# Antibody Fv design against a MarR-type helix-turn-helix protein from Lactobacillales

Target sequence: MNTAYLLLNASKKLKYNLNQTMEHYGLTAQQWAVIQRIGQSEESLTAGQISQSLDIDKQTLSGIIKRLEEKNLIVRHRVPTDRRAFLLHLSSDEEKDLRLYKKASEEVLEQFLSPLTLTERETLDHLLSKLQYEGENG

Starting Fv, numbered sequentially along each chain: VH: EVQLVESGAEVKKPGSSVKVSCKASGGIFRAYTITWVRQAPGQGLEWVGGFNNYSRKANYAQKFQGRVTITADESTSTAYMELTSLTSEDTAVYYCARIKNWFFSGFLPWGQGTLVTVSS VL: DIQLTQSPSSLSASVGDRVTITCQASQDISSYLNWYQQKPGKAPNLLIYDAYSLRTGVPSRFRGSGSGTDFTFTISSLQPEDIATYYCQQSYSDSYTFGQGTRLEIK

Structure prediction before any mutation:
């Protein structure tokens, strides 16, 4: 058995299930991933930062941003110190829709994790966190 | 990175008013909410109110309705909280904090706190 | 207003213990619950948002869970630096509220 192979396969299954659910609301998985990245980030993000963190090329991301703006799901603001750059934020006007999409995605996550007990989920969270570098855990 | 710096400590007499400022740097001021939380000595955290810079709407905890006014000046990136008709029960540290959006709705960052002492 | 009730109000535990704090909301608040740590003389520090999401840089021994009305905050292995008061806070409504706090001490 190869733990890395199991992790990759579990990730693919989860992504597939998220895609199916988000398509019901007229969103692609990449569009939803961009929304989540913007919303979950502690700081405001530029398009370049999103491109790097999601490994989405700049041309593809530009199209995604344009479509999300057309749907009024995100808005852009100019960077005060660099007028050629902009920061991306979630729209306040469409909060009800975005809350609905977030709830739908969370239901997919819960269903995916449903075979695991609460203790098993805590153990899994701990183990997955160890695979990432943390300054206090080294 | 967003940083919040509050005005200095105040000593006030009962019946007077206090106005605390919160100057923001970094980020896009009009894109987030500045909120206010107080903490009396030895007590817990108590939400006072906030101002959504995008919608330009204030919202207040019911306990403070009628005594508090929260405003913001986008040109200086500064929020203000004014509390009137002070009593000794208003002695507390007053924090400002940012709420980025409804998704990341934790209060982060916080100002350093402004001690307001109301004494006769 | 949405009331949040934390349990327990105070707690003593030994280094290495698993610590559990609960927060109960007076109505369904979905996942819109945040957890803060506050040390004396300092502003509160956000640890967890959206019920279970760890803020960047927060040690993995901290965990949140729950949805609806019942939420749990756990420290899997208590460290000496975890002495603090812990607060839950709901952001379901823009009339935000905090729990009354849980004071955590080391035995």

All structures and binding outcomes below were computed, and none was measured in an assay.

## 1. Heavy F103L and heavy L108N

Following these mutations, the Fv was predicted to bind more weakly than the starting design, which remained the reference. Heavy Phe103 had rested against target Gln36, Gly39, Gln40, Leu90 and Lys102. The smaller leucine exchanged the first three for Leu98 and Arg99, and the Fv lost backbone hydrogen bonds at target Gly39 and Gln40. Heavy Asn108 only grazed target Glu42, against which leucine had packed. Either change could have loosened the interface.

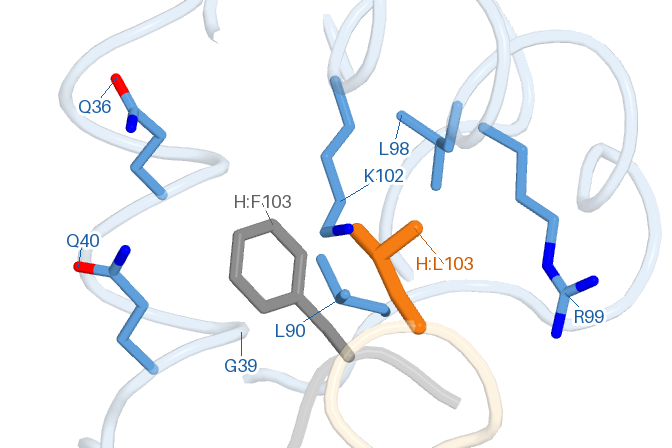
Heavy F103L near target Gln36, Gly39, Gln40, Leu98 and Arg99, with the old side chain gray, the new one orange and target residues blue. These views use one predicted model apiece and draw its polar contacts as dashes; some don't hold up in repeat predictions, and the text doesn't count them.

## 2. Heavy Y54T and heavy L108D

With this pair installed, the Fv was an inferior binder in the prediction. Heavy Tyr54 had lain against target Ser92, which the shorter threonine scarcely reached. Heavy Asp108 gave up the contact with target Glu42, possibly through charge repulsion. Light Thr56 gained hydrogen bonds to Glu42, but light Arg55 lost its salt bridge there.

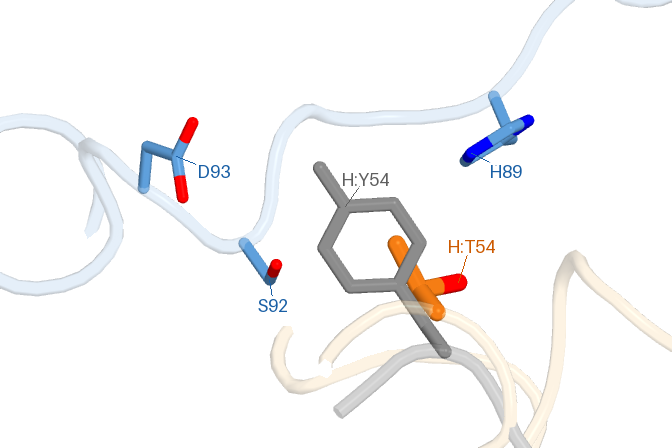
Heavy Y54T beside target His89, Ser92 and Asp93.

## 3. Heavy F103W and light Y32W

These substitutions reduced predicted affinity. Heavy Trp103 kept the phenylalanine's partners, added target Trp32 and made a backbone hydrogen bond with target Lys102. Light Trp32 lay against target Arg99 and Lys102, as tyrosine had. Light Ser31 lost its hydrogen bond to Lys102, but otherwise the contacts did little to explain the decline.

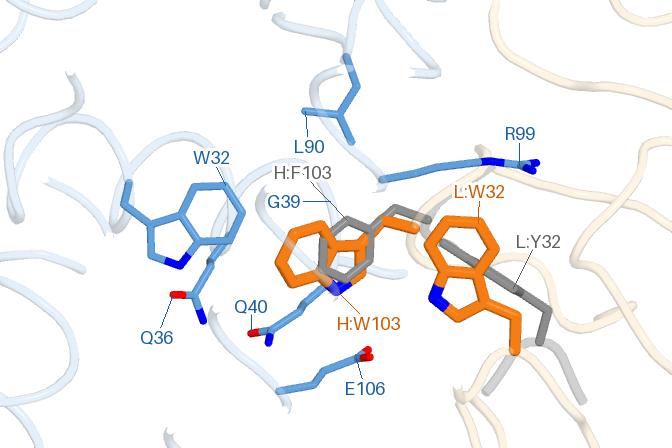
Heavy F103W and light Y32W among target Trp32, Gln36, Gln40, Leu90 and Arg99.

## 4. Heavy N101Y and heavy F103W

This mutant was expected to bind far more weakly than the reference, and it could not be placed reliably on the target. Heavy Asn101 had sat at the edge of contact with target Ile38, Gly39 and Leu90. Since mutant 3 had docked with heavy Trp103, crowding by the tyrosine, alone or together with the tryptophan, was a plausible cause.

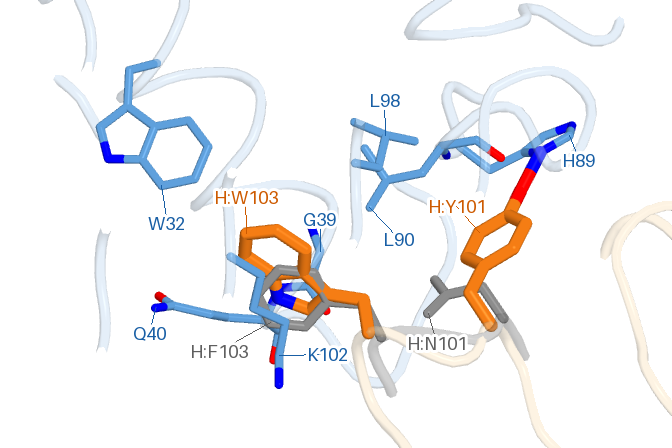
Heavy N101Y and F103W near target Trp32, Gly39, Gln40 and Leu90.

## 5. Heavy L108G and light Y32D

Carrying these mutations, the Fv formed a much weaker predicted interaction, with no dependable binding geometry. Glycine removed the side chain that had met target Glu42, and aspartate removed the ring that had covered target Arg99 and Lys102. An acid might seem suited to these basic residues, but their long side chains also offer surface for aromatic packing. The damage could not be assigned to either mutation alone.

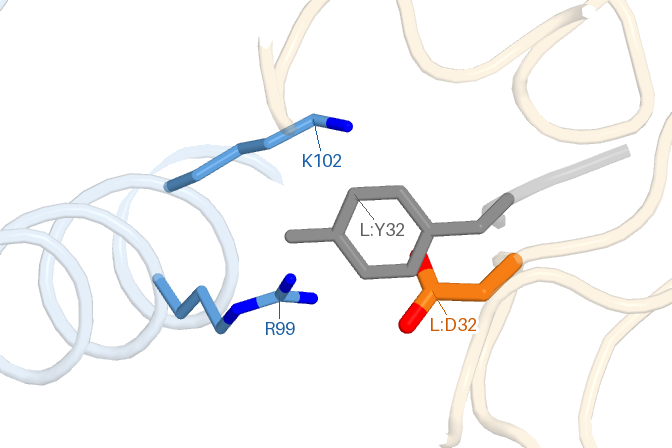
Light Y32D facing target Arg99 and Lys102.

## 6. Heavy A31Y and light Y32W

Following this pair of mutations, predicted binding was stronger, and the mutant became the reference. Heavy Ala31 had reached only target His89, whereas tyrosine spread across the strand residues Val75, His77 and His89 and hydrogen-bonded to His77. Light Trp32 kept target Arg99 and Lys102, adding Lys103 and a hydrogen bond to Glu106. Light Y32W had also appeared in the weaker mutant 3, which pointed toward heavy Tyr31 without isolating its effect.

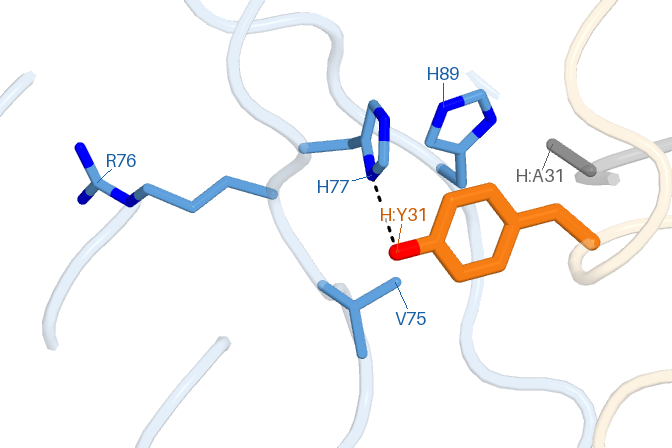
Heavy A31Y over target Val75, Arg76, His77 and His89.

## 7. Heavy W102R and heavy L108H

With these mutations installed, the Fv was modelled as a superior binder and replaced the reference. Heavy Trp102 had packed among target Trp32, Ile35, Leu90, Leu98 and Arg99. Arginine instead formed a salt bridge with target Glu95, despite lying near the like-charged Arg99. Heavy His108 retained contact with target Glu42.

The Fv also shifted on the target, moving heavy Phe103 away from target Trp32 and Gln36 and onto Glu95 and Leu98. The gain may therefore have reflected the new arrangement as much as the salt bridge.

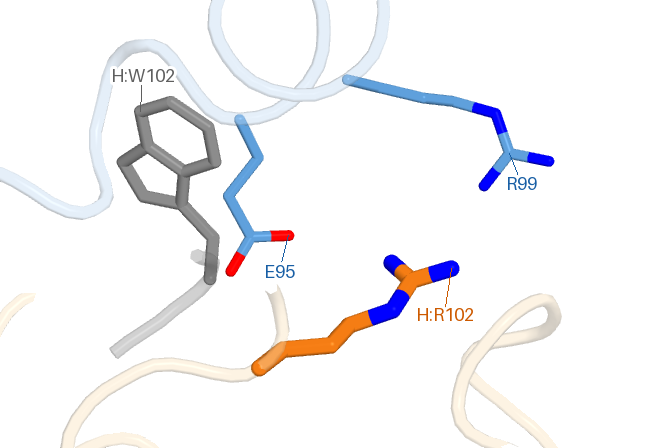
Heavy W102R near target Glu95 and Arg99, with the old binder laid onto the new pose.

## 8. Heavy Y31A and heavy F103L

These substitutions lowered predicted affinity, so mutant 7 remained the reference. Heavy Ala31 kept target His89 but surrendered Val75 and His77. Heavy Leu103 preserved the contacts with target Leu98 and Arg99 and the backbone hydrogen bond to Lys102, although it left Glu95. The lost coverage of the strands seemed the likelier cause.

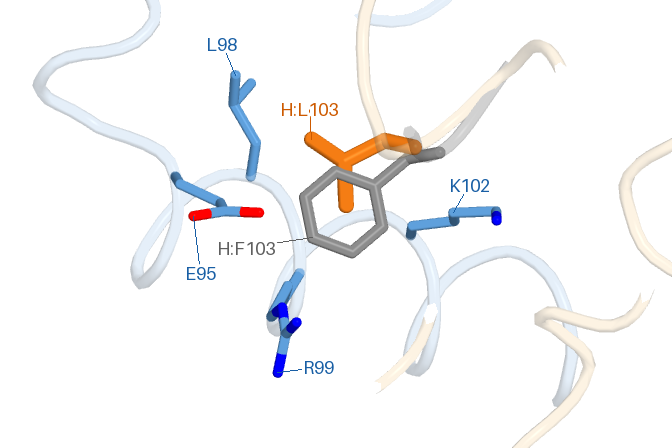
Heavy F103L among target Glu95, Leu98, Arg99 and Lys102.

## 9. Heavy Y31G and light S95T

This mutant was expected to show far weaker binding than the reference. Without its ring, heavy position 31 merely brushed target His89, and light Trp32 also lost its hold on target Glu106. Neither serine nor threonine at light position 95 made lasting contact with the target, so the glycine was the main suspect.

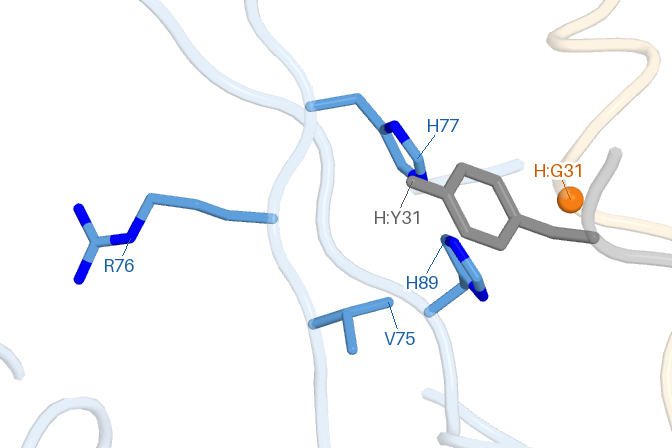
Heavy Y31G opposite target Val75, Arg76, His77 and His89.

## 10. Heavy Y31Q and heavy Y54W

Carrying this pair, the Fv formed a weaker computed interaction than the reference. Heavy Gln31 contacted target His77 and His89 and hydrogen-bonded to His77, but missed Val75. Heavy Trp54 lost the tyrosine's contact with target Asp93 and hardly met Ser92. A polar substitute at position 31 and a larger ring at 54 apparently fitted less well, taken together, than the two tyrosines.

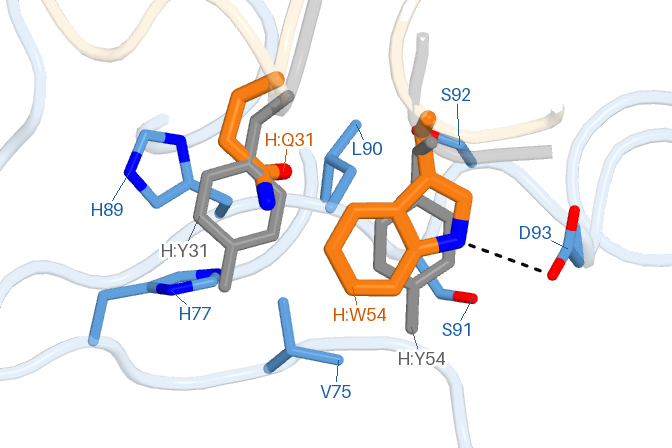
Heavy Y31Q and Y54W near target Val75, His77, His89, Ser92 and Asp93.

## 11. Heavy R102E and heavy F103R

Following these mutations, predicted binding fell sharply, and no reliable complex emerged. In the reference geometry, heavy Glu102 would have faced target Glu95, turning a salt bridge into repulsion. Heavy Arg103 would have brought positive charge to target Arg99 and Lys102, where phenylalanine had supplied a nonpolar surface. Either mismatch could have contributed.

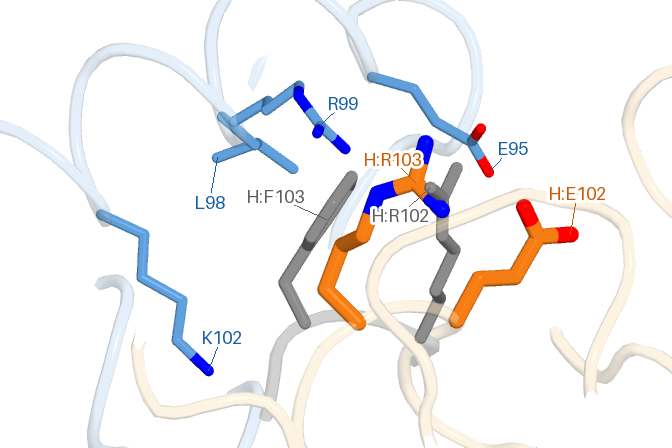
Heavy R102E and F103R, laid onto the earlier design's pose, near target Glu95, Leu98, Arg99 and Lys102.

## 12. Heavy F103L and light S30Y

With this pair installed, the Fv was predicted to be a better binder and became the reference. Light Ser30 had only skirted target Lys103 and Glu106. Tyrosine lay along both and reached Glu107, to which it hydrogen-bonded. Heavy Leu103 reproduced the phenylalanine's contacts with target Glu95, Leu98, Arg99 and Lys102. The new ring probably supplied the gain, while leucine appeared tolerable in the shifted geometry, though neither was tested alone.

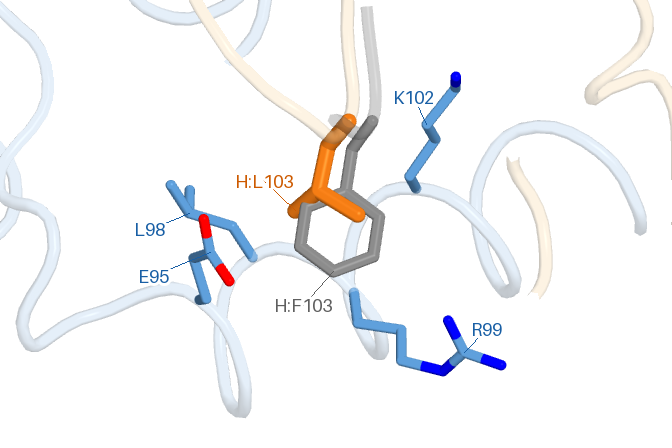
Heavy F103L against target Glu95, Leu98, Arg99 and Lys102.

## 13. Heavy Y31S and light Y92A

These substitutions greatly reduced predicted affinity. Heavy Ser31 retained only target His89. Light Ala92 kept a backbone hydrogen bond to target Arg99, but lost the tyrosine's packing against Arg99 and Lys103 and its hydrogen bond to Lys103. Light Tyr30 also parted from target Glu106 and Glu107, suggesting that these light-chain rings supported one another.

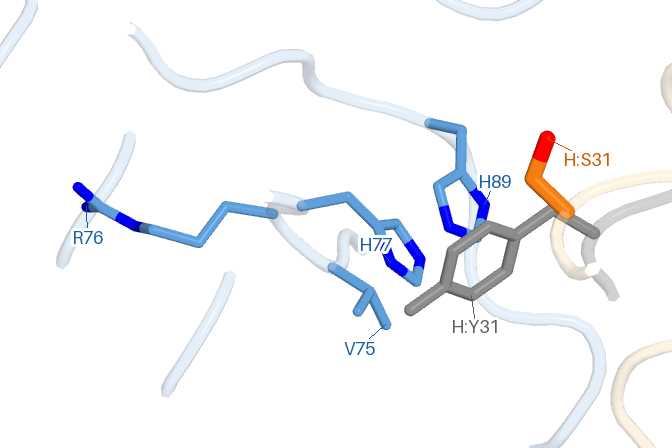
Heavy Y31S beside target Val75, Arg76, His77 and His89.

## 14. Light S31H and light R55T

This mutant was expected to bind more weakly than the reference. Light Ser31 had hydrogen-bonded to target Glu106 through both backbone and side chain, whereas histidine merely leaned against it. Light Thr55 lost the arginine's salt bridge to target Glu42. Both mutations thus removed polar partners from target carboxylates, a plausible reason for the decline.

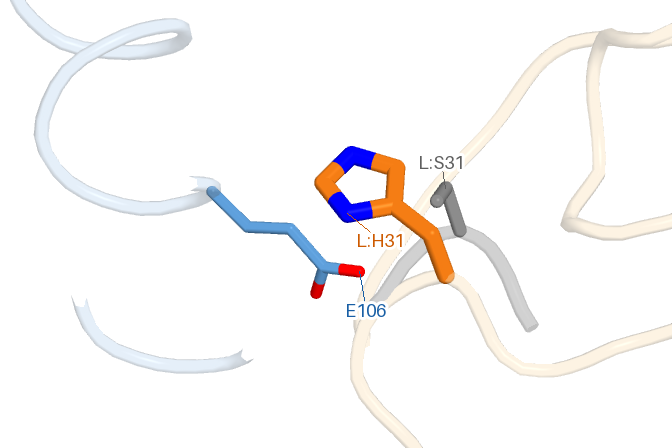
Light S31H next to target Glu106.

## The final design

Mutant 12 was the best overall, with a confidently modelled interface and far stronger predicted binding than the start. It carried heavy A31Y, W102R, F103L and L108H, together with light S30Y and Y32W.

Final sequence: VH: EVQLVESGAEVKKPGSSVKVSCKASGGIFRYYTITWVRQAPGQGLEWVGGFNNYSRKANYAQKFQGRVTITADESTSTAYMELTSLTSEDTAVYYCARIKNRLFSGFHPWGQGTLVTVSS VL: DIQLTQSPSSLSASVGDRVTITCQASQDIYSWLNWYQQKPGKAPNLLIYDAYSLRTGVPSRFRGSGSGTDFTFTISSLQPEDIATYYCQQSYSDSYTFGQGTRLEIK

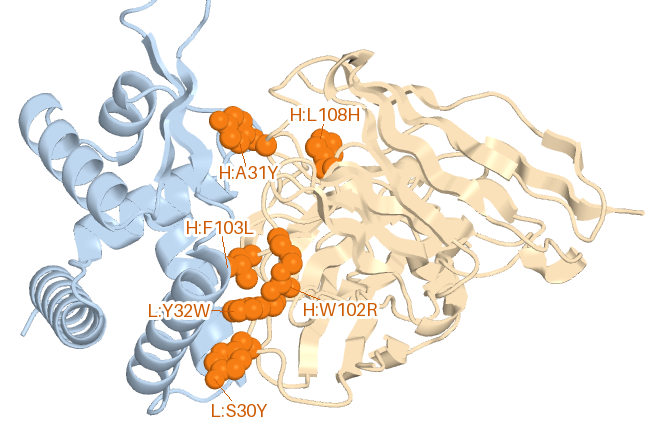
The final complex, with the target pale blue, the binder pale orange and side chains that differ from the start as orange spheres.

## What the predictions favored

Because mutations came in pairs, individual preferences remained inferences. On the target strands, the predictions favored tyrosine at heavy 31, broad enough to span Val75, His77 and His89. Along the target helix from Glu95 to Glu107, they favored arginine at heavy 102 opposite Glu95 and a nonpolar leucine or phenylalanine at heavy 103. Aromatic rings at light 30, 32 and 92 covered the helix's long charged side chains, while light Ser31 and Asp50 paired with target Glu106 and Lys102, respectively.

Around target Ile38 to Glu42, the favored design kept heavy Lys100 and Arg98 bonded to the backbone, heavy Phe104 against Gly39 and Gln40, and light Arg55 paired with Glu42. Heavy Tyr54 was retained beside target Ser92.

The predictions argued against small residues at heavy 31, loss of the rings at light 32 or 92, added bulk at heavy 101 and 103 together, and like charges facing target Glu42, Glu95 or Lys102.